# Substitutions in a minibinder against a HigA antidote protein

The target is a HigA-family addiction module antidote protein from Pseudomonadota.

Target sequence: MTTLKVPVHPGEILRYEFLEPMGLSPIRLAKHIRVPRTRIERLIKEETALTIDTAKRLARAFGTSVEFWMNLQMSYDLLKAEADIDVSLIEPLTAAQ

Starting binder sequence: MPRMTEEELKQAIREVFDYLIEKAKENGDEETLRALQEGKKEFEVAELSAYRIFLILLAEIARQDRPAHNTVLALFRQNRALMQ

Predicted structure:
Amino acid sequence: MTTLKVPVHPGEILRYEFLEPMGLSPIRLAKHIRVPRTRIERLIKEETALTIDTAKRLARAFGTSVEFWMNLQMSYDLLKAEADIDVSLIEPLTAAQ
Amino acid sequence: MPRMTEEELKQAIREVFDYLIEKAKENGDEETLRALQEGKKEFEVAELSAYRIFLILLAEIARQDRPAHNTVLALFRQNRALMQ
């Protein structure tokens, strides 16, 4: 299996695997799912996190589960945290060290 | 970033199908197993232009299997140009 080195933002998947192949503009998507266009624009620019509100709307629009979208965000957060958050100075509180 | 050939991409997708099929069997998840087996059958005869649809399906199914999910995401990114 291929290892993912650089995090994939949910906005990347929305832009390149849904919008562009369908010829669907960010403005048309935003209108269709009834959100401000800037929400979609920031998302595809990878400037904001995918929220559950947006994920639920995307799931309805594209026929996916809500979990499909939320798992994209979780995978992004986990990989970013691996690179960005150092917890080595925190001692475990569990007895099974 | 190394580009995959169409044949290498097909093999990589097949390997994700096979991995998830084995996981569904281990878990006794008959609904998921049936969906994967039908999807793999359709994938094996599909044209390159349809591979994006199968990657979306695999990401949906792999949502709680981090290694498989990360593999699908890498395949989207690495092969975006090939699948356009």
């Amino acid at each position: 299996m291929t290892t993912l080195k650089v995090p994939v933002h949910p906005g990347e998947i929305l832009r390149y695997e849904f919008l562009e192949p369908m010829g669907l503009s960010p403005i048309r998507l935003a209108k269709h799912i009834r959100v401000p266009r800037t929400r979609i624009e920031r998302l595809i620019k990878e400037e904001t996190a995918l929220t559950i509100d947006t994920a639920k709307r995307l799931a309805r629009a594209f026929g996916t589960s809500v979990e499909f979208w939320m798992n994209l965000q979780m995978s992004y957060d986990l990989l970013k945290a691996e690179a960005d958050i150092d917890v080595s100075l925190i001692e475990p509180l569990t007895a099974a060290q | 970033m190394p580009r995959m050939t169409e044949e290498e991409l097909k093999q990589a997708i097949r390997e994700v199908f096979d991995y998830l099929i084995e996981k569904a069997k281990e878990n006794g998840d008959e609904e998921t197993l049936r969906a994967l087996q039908e999807g793999k059958k359709e994938f094996e005869v599909a044209e390159l232009s349809a591979y994006r649809i199968f990657l979306i399906l695999l990401a949906e199914i792999a949502r709680q299997d981090r290694p498989a999910h990360n593999t699908v995401l890498a395949l989207f990114r690495q092969n975006r140009a090939l699948m356009q």

All structures and binding outcomes here are computed predictions, and none has been measured.

## Tryptophan in place of Arg52 and Arg77

Q: Would tryptophan in place of both Arg52 and Arg77 make a stronger or weaker binder?

A: Much weaker, the prediction suggests. Binder Arg52 forms a salt bridge with target Glu17, while Arg77 pairs with target Glu12 and hydrogen-bonds to the target backbone at Val6 and Pro7. Tryptophan cannot replace either charge, and the candidate has no reliable docked position. The starting design remains the running best.

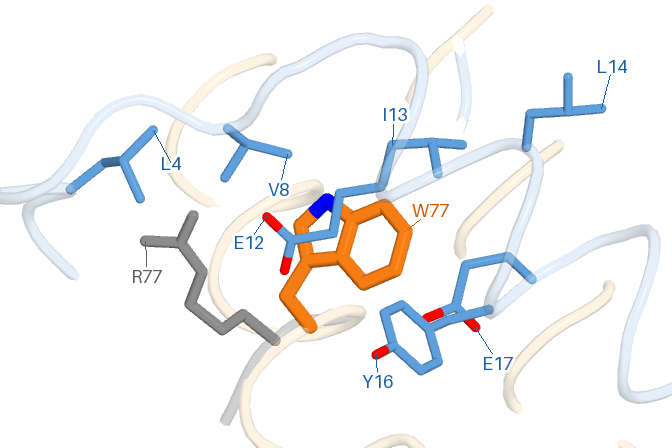
Tryptophan (orange) in place of Arg77 (gray), overlaid on the earlier pose near target Val8, Glu12 and Ile13 (blue). Only one of the repeated predictions is pictured each time, with dashes for its possible hydrogen bonds; the description keeps to bonds found in a majority of the models.

## Alanine in place of Lys41

Q: Does alanine in place of Lys41 help the binder hold the target?

A: Yes, predicted binding rises sharply. Neither side chain at this helix 2 position touches the target steadily, and binder Leu73 loses contact with target Ile13, so the contacts do not explain the gain. Ala41 is carried forward in the new running best.

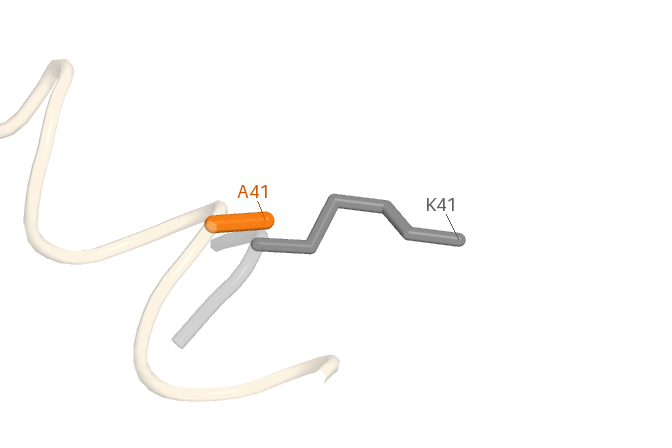
Alanine in place of Lys41, with no target residue close enough to draw.

## Phenylalanine in place of Leu73

Q: With phenylalanine in place of Leu73, is the binder a weaker or stronger partner?

A: Far weaker, as modelled. Leu73, on binder helix 4, rests against target Leu4 and Val8. Phenylalanine is also hydrophobic, but its rigid ring may fit poorly here. No dependable complex emerges, and leucine stays.

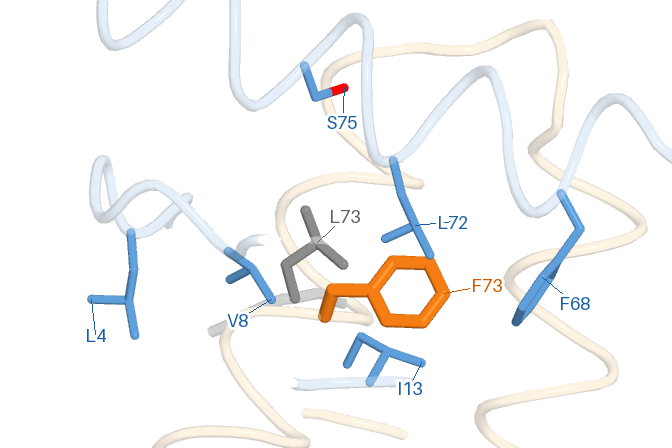
Phenylalanine in place of Leu73, among target Leu4, Val8, Ile13 and Leu72.

## Lysine in place of Thr71

Q: Does lysine in place of binder Thr71 tighten or loosen the modelled complex?

A: It loosens it greatly. Threonine touches target Met1 and Thr2 and hydrogen-bonds to the latter's backbone, whereas lysine keeps only the Met1 contact. Packing also shifts elsewhere, but losing that hold on the target's N-terminus is a likely cause. Threonine is kept.

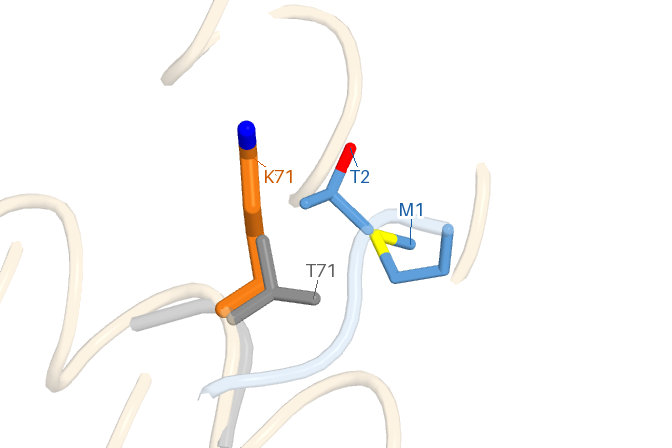
Lysine in place of Thr71, beside target Met1 and Thr2.

## Tryptophan in place of Arg63

Q: Is tryptophan in place of binder Arg63 enhancing, neutral or detrimental for predicted affinity?

A: About neutral. This loop arginine lies against target Glu67 and Asn71. Tryptophan gives up the former but keeps the packing and backbone hydrogen bond with the latter, suggesting that the charge is dispensable. The running best is unchanged.

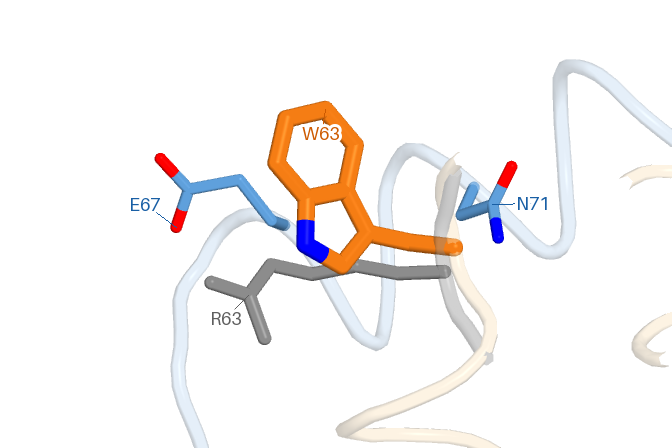
Tryptophan in place of Arg63, near target Glu67 and Asn71.

## Methionine in place of Glu60

Q: Would methionine in place of binder Glu60 give a stronger or weaker candidate?

A: Much weaker, by prediction. From helix 3, glutamate hydrogen-bonds to the side chain and backbone of target Ser65 and touches target Phe68. Methionine has similar reach but accepts hydrogen bonds poorly, which may be why no convincing binding mode appears. Glutamate stays.

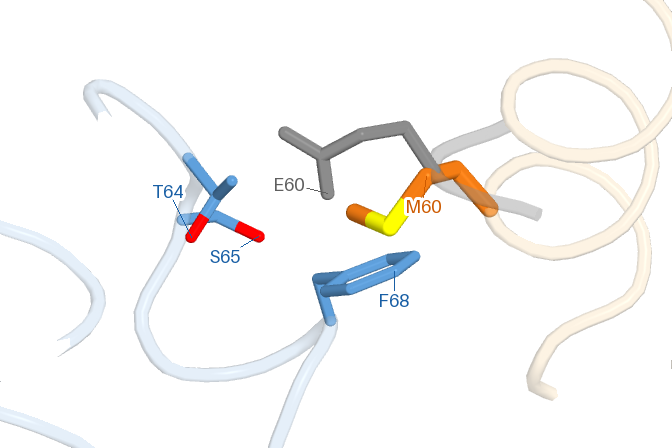
Methionine in place of Glu60, near target Thr64, Ser65 and Phe68.

## Phenylalanine in place of Leu73 and Leu75

Q: Is the binder a weaker or stronger partner with phenylalanine in place of both Leu73 and Leu75?

A: It is predicted to be far weaker. At binder position 73, the ring leaves target Leu4, keeps Val8 and adds Ile13, Phe68 and Leu72. Binder position 75 goes from grazing target Thr2 to resting on Leu4. However, binder Ile56 and Glu60 lose target Phe68, and binder Arg63 stops packing against target Asn71. The added bulk may displace helix 3, and neither substitution is kept.

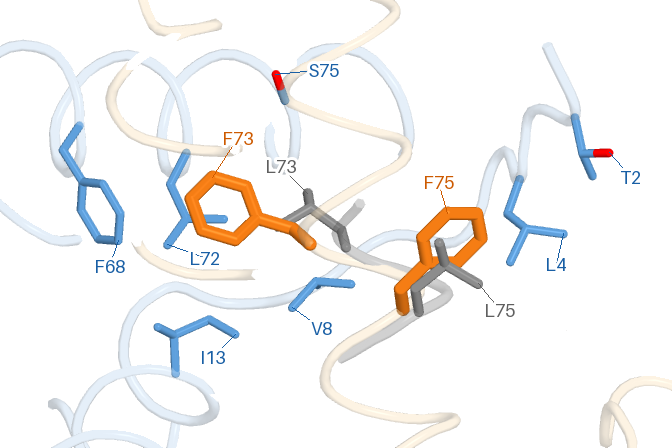
Phenylalanine in place of Leu73 and Leu75, with target Leu4, Val8, Ile13, Phe68 and Leu72.

## Histidine in place of Arg52, threonine in place of Glu60

Q: Does the binder do better with histidine in place of Arg52 and threonine in place of Glu60?

A: No, predicted binding is much worse. Arg52 lies along target Glu17 and Pro21, and Glu60 bonds to target Ser65. The shorter replacements may fail to reach these partners, but the candidate cannot be placed reliably and their effects cannot be separated. Both are dropped.

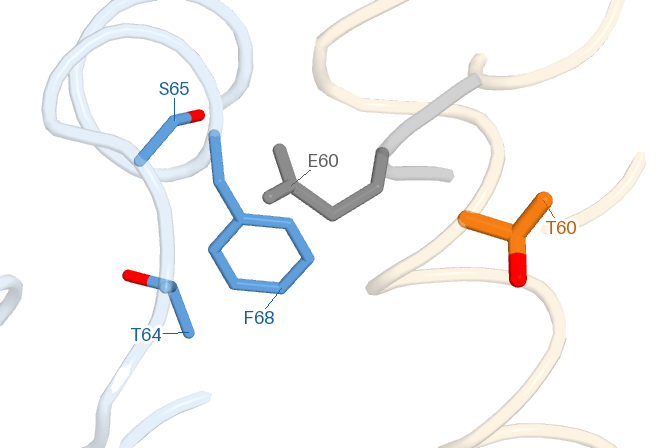
Threonine in place of Glu60, overlaid on the earlier pose near target Ser65 and Phe68.

## Arginine in place of Glu60

Q: Does the modelled complex tighten or loosen with arginine in place of binder Glu60?

A: It loosens markedly, with no trustworthy pose. Arginine presents hydrogen-bond donors where target Ser65 offers its backbone NH. Alongside the methionine result, this suggests a need for a good acceptor, and glutamate remains.

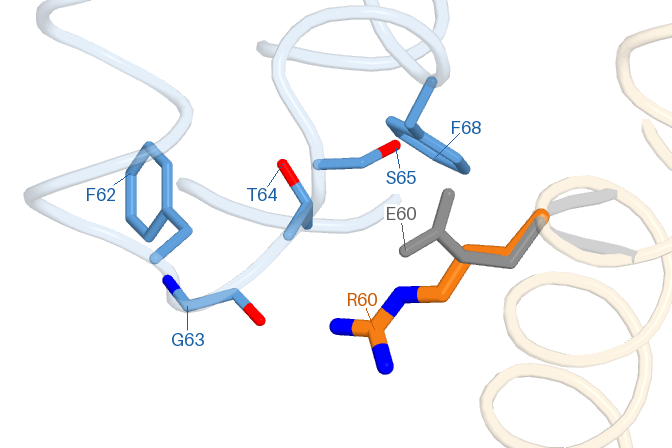
Arginine in place of Glu60, overlaid on the earlier pose near target Thr64, Ser65 and Phe68.

## Valine in place of Ala74

Q: How does valine in place of binder Ala74 affect predicted affinity: is it enhancing, neutral or detrimental?

A: Strongly detrimental. Alanine touches target Leu4, and valine also reaches target Thr2. Binder Arg66 gains a salt bridge with target Glu82, while binder Arg63 loses target Glu67. These changes do not explain so large a drop. The running best keeps alanine.

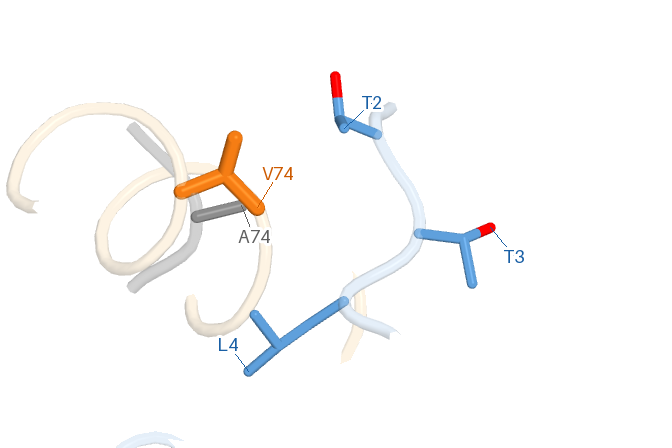
Valine in place of Ala74, beside target Thr2, Thr3 and Leu4.

## Valine in place of Ala59

Q: Would valine in place of Ala59 make a stronger or weaker binder?

A: Much weaker, the calculation suggests. Both side chains meet target Phe68. With valine, binder Leu73 gains packing, but binder Arg63 loses its backbone hydrogen bond with target Asn71. A branched side chain may alter how helix 3 sits, and alanine is retained.

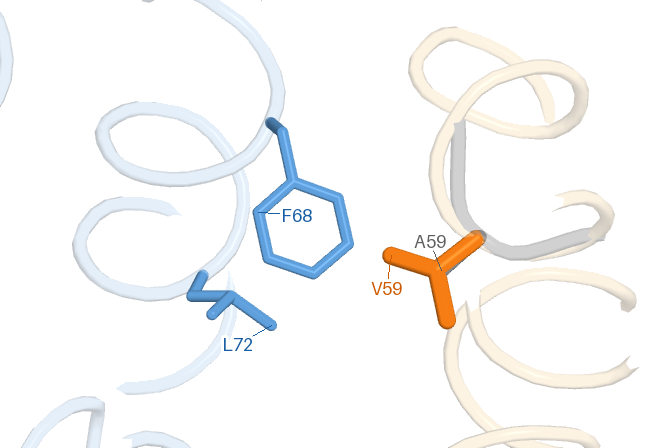
Valine in place of Ala59, near target Phe68 and Leu72.

## Alanine in place of Arg77

Q: Does alanine in place of binder Arg77 improve binding?

A: No, predicted binding falls steeply. Arginine packs against target Val6 and Val8, bonds to that loop's backbone and pairs with target Glu12. A methyl group offers neither the reach nor the polar chemistry, plausibly explaining why docking becomes uncertain. Arginine stays.

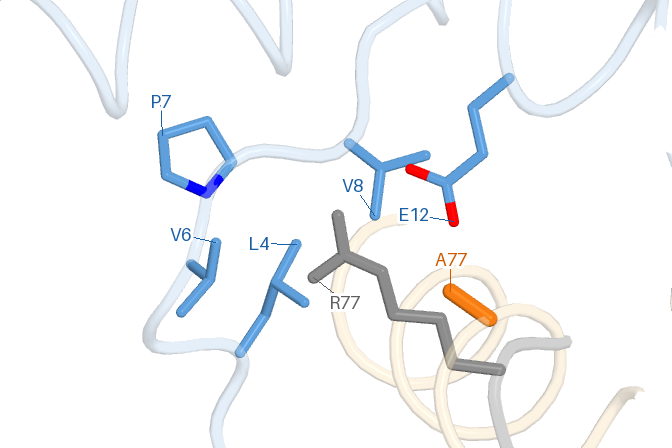
Alanine in place of Arg77, overlaid on the earlier pose near target Val6, Pro7 and Glu12.

## Valine in place of His69

Q: Is the binder a weaker or stronger partner with valine in place of His69?

A: Far weaker, as computed. Histidine, on helix 4, sits against target Asn71 and Leu72 and hydrogen-bonds to target Ser75. Valine cannot make that bond and probably fills the space less well. The candidate lacks a credible pose and is set aside.

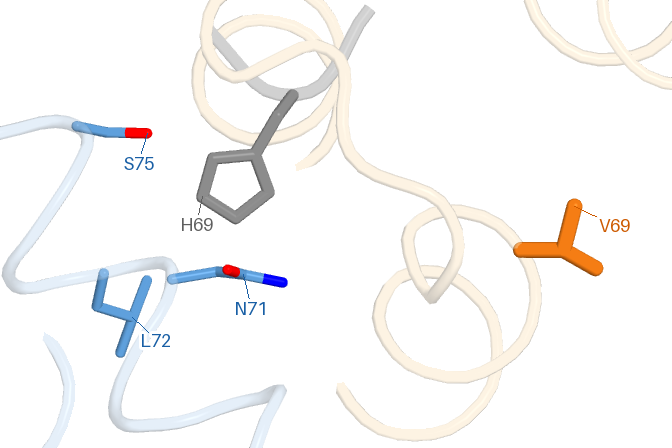
Valine in place of His69, overlaid on the earlier pose near target Asn71, Leu72 and Ser75.

## Phenylalanine in place of Ala68, arginine in place of Phe76

Q: Do phenylalanine in place of binder Ala68 and arginine in place of Phe76 tighten or loosen the modelled complex?

A: They loosen it severely, leaving its geometry uncertain. Ala68 only brushes target Met1, whereas Phe76 covers target Ile13 and Glu17. Putting a charge against that isoleucine may be costly, though the new ring could also contribute. Neither is kept.

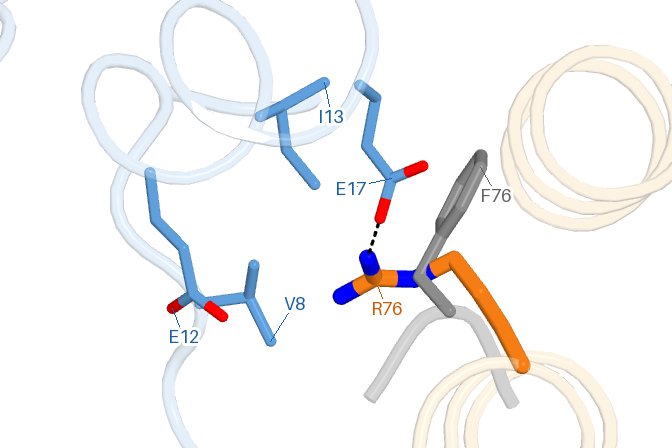
Arginine in place of Phe76, near target Glu12, Ile13 and Glu17.

## Glutamate in place of Thr71, lysine in place of Arg77

Q: Are glutamate in place of binder Thr71 and lysine in place of Arg77 together enhancing, neutral or detrimental?

A: Highly detrimental to predicted affinity, with no well-defined complex. Both original residues hydrogen-bond to the target backbone. Glutamate lacks threonine's hydroxyl, and lysine keeps the charge without arginine's broad array of donors. Either could be responsible, and both are discarded.

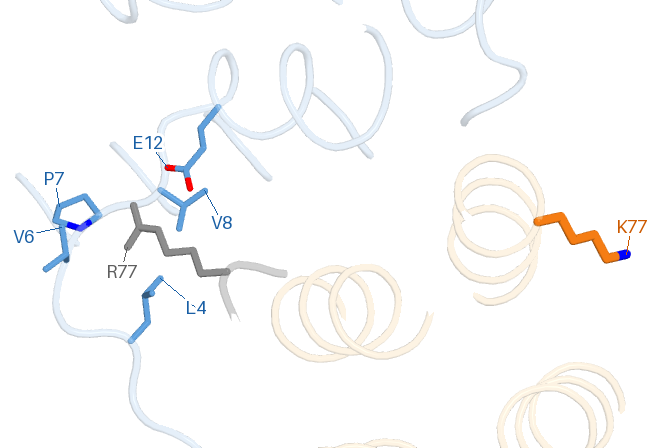
Lysine in place of Arg77, overlaid on the earlier pose near target Val6, Pro7 and Glu12.

## Glycine in place of Arg63, valine in place of Ala74

Q: Would glycine in place of Arg63 with valine in place of Ala74 make a stronger or weaker binder?

A: Stronger, by prediction. Glycine gives up arginine's contacts and only skims target Asn71, while valine touches target Thr2 as well as Leu4. Binder Gln64 now meets target Met74, and binder Glu60 adds packing against target Ser65.

Valine alone fares much worse, so glycine makes the difference when valine is present, perhaps by letting the loop adjust. Glycine alone is untested. Both enter the running best.

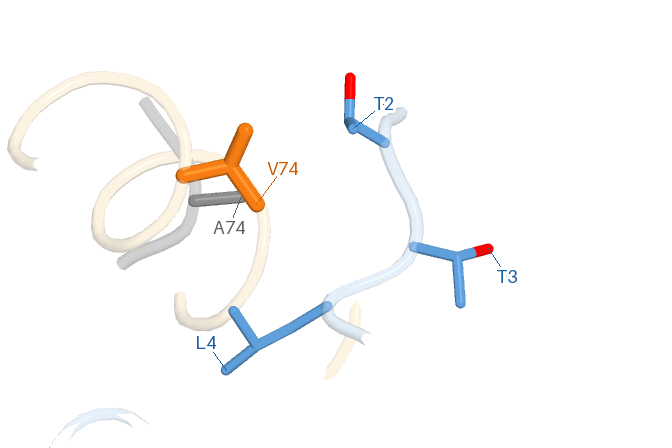
Valine in place of Ala74, with target Thr2, Thr3 and Leu4.

## Leucine in place of Ala68

Q: Does leucine in place of binder Ala68 improve binding?

A: No, predicted binding stays about the same. Alanine scarcely reaches target Met1, and leucine finds no lasting contact, so its extra hydrophobic surface seems unused. Binder Arg66 takes over from Gln64 against target Met74. Alanine remains.

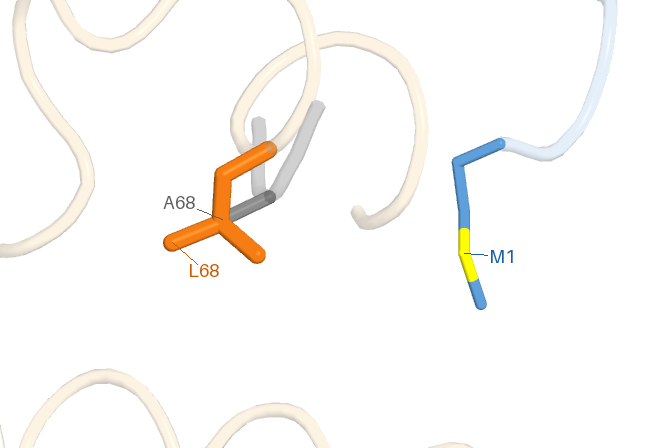
Leucine in place of Ala68, near target Met1.

## Tyrosine in place of Arg77

Q: With tyrosine in place of Arg77, is the binder a weaker or stronger partner?

A: Much weaker, in the prediction. Tyrosine cannot form the salt bridge with target Glu12, and its hydroxyl is unlikely to replace arginine's bonds to the target backbone at Val6 and Pro7. No reliable arrangement is found, and arginine is kept.

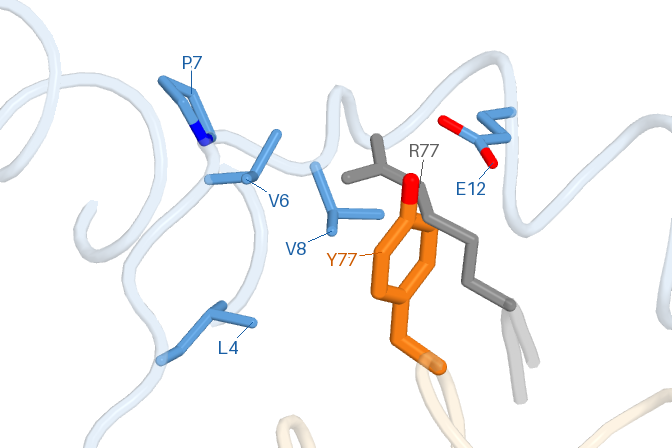
Tyrosine in place of Arg77, near target Val6, Pro7 and Glu12.

## Asparagine in place of Thr5

Q: Does asparagine in place of binder Thr5 tighten or loosen the modelled complex?

A: It tightens it. Neither residue at this loop position makes lasting contact with the target, so the interface offers no explanation. Asn5 joins the running best.

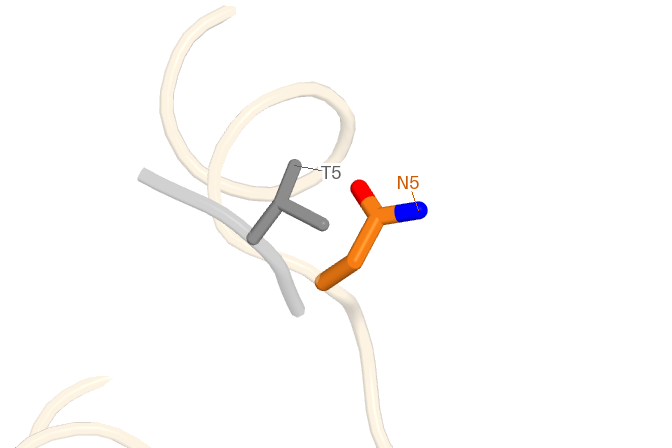
Asparagine in place of Thr5, with no target residue near enough to show.

## What this target wants from a binder

The best design overall has asparagine in place of Thr5, alanine in place of Lys41, glycine in place of Arg63 and valine in place of Ala74. It is predicted to bind far better than the start, with a confidently modelled interface.

Final binder sequence: MPRMNEEELKQAIREVFDYLIEKAKENGDEETLRALQEGKAEFEVAELSAYRIFLILLAEIAGQDRPAHNTVLVLFRQNRALMQ

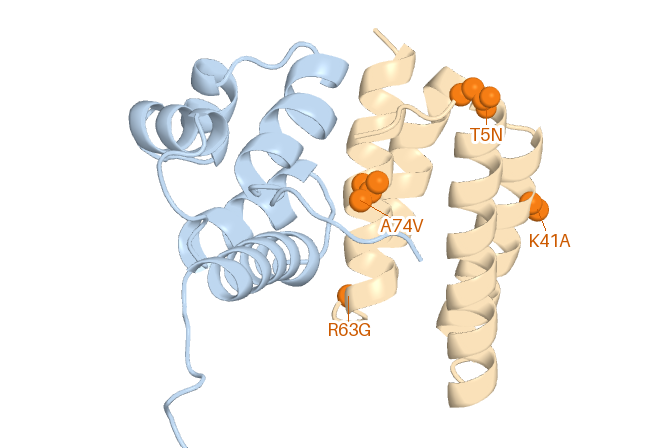
The final complex, with the target pale blue, the binder pale orange and side chains that differ from the start as orange spheres.

The predictions favor precise polar contacts from binder helices 3 and 4: arginine at 77 for target Glu12 and the nearby loop backbone, glutamate at 60 for target Ser65, and threonine at 71 for the backbone of target Thr2. They also favor histidine at 69 against target Asn71 and Leu72, although its hydrogen bond to target Ser75 is absent from the final model.

For packing, they prefer a small alanine at binder position 59 and leucine at 73. Binder Arg52 and Phe76 seem worth keeping, though each is replaced only in a pair. Binder Arg66 and Arg80 form salt bridges with target glutamates but are untested.

The predictions argue against trading hydrogen-bonding side chains at the interface anchors for hydrophobic ones, or adding bulk merely to gain contacts. Valine at binder position 74 is favored alongside glycine at 63 and disfavored alone. Away from the interface, they favor binder Ala41 and Asn5, for reasons the contacts do not reveal.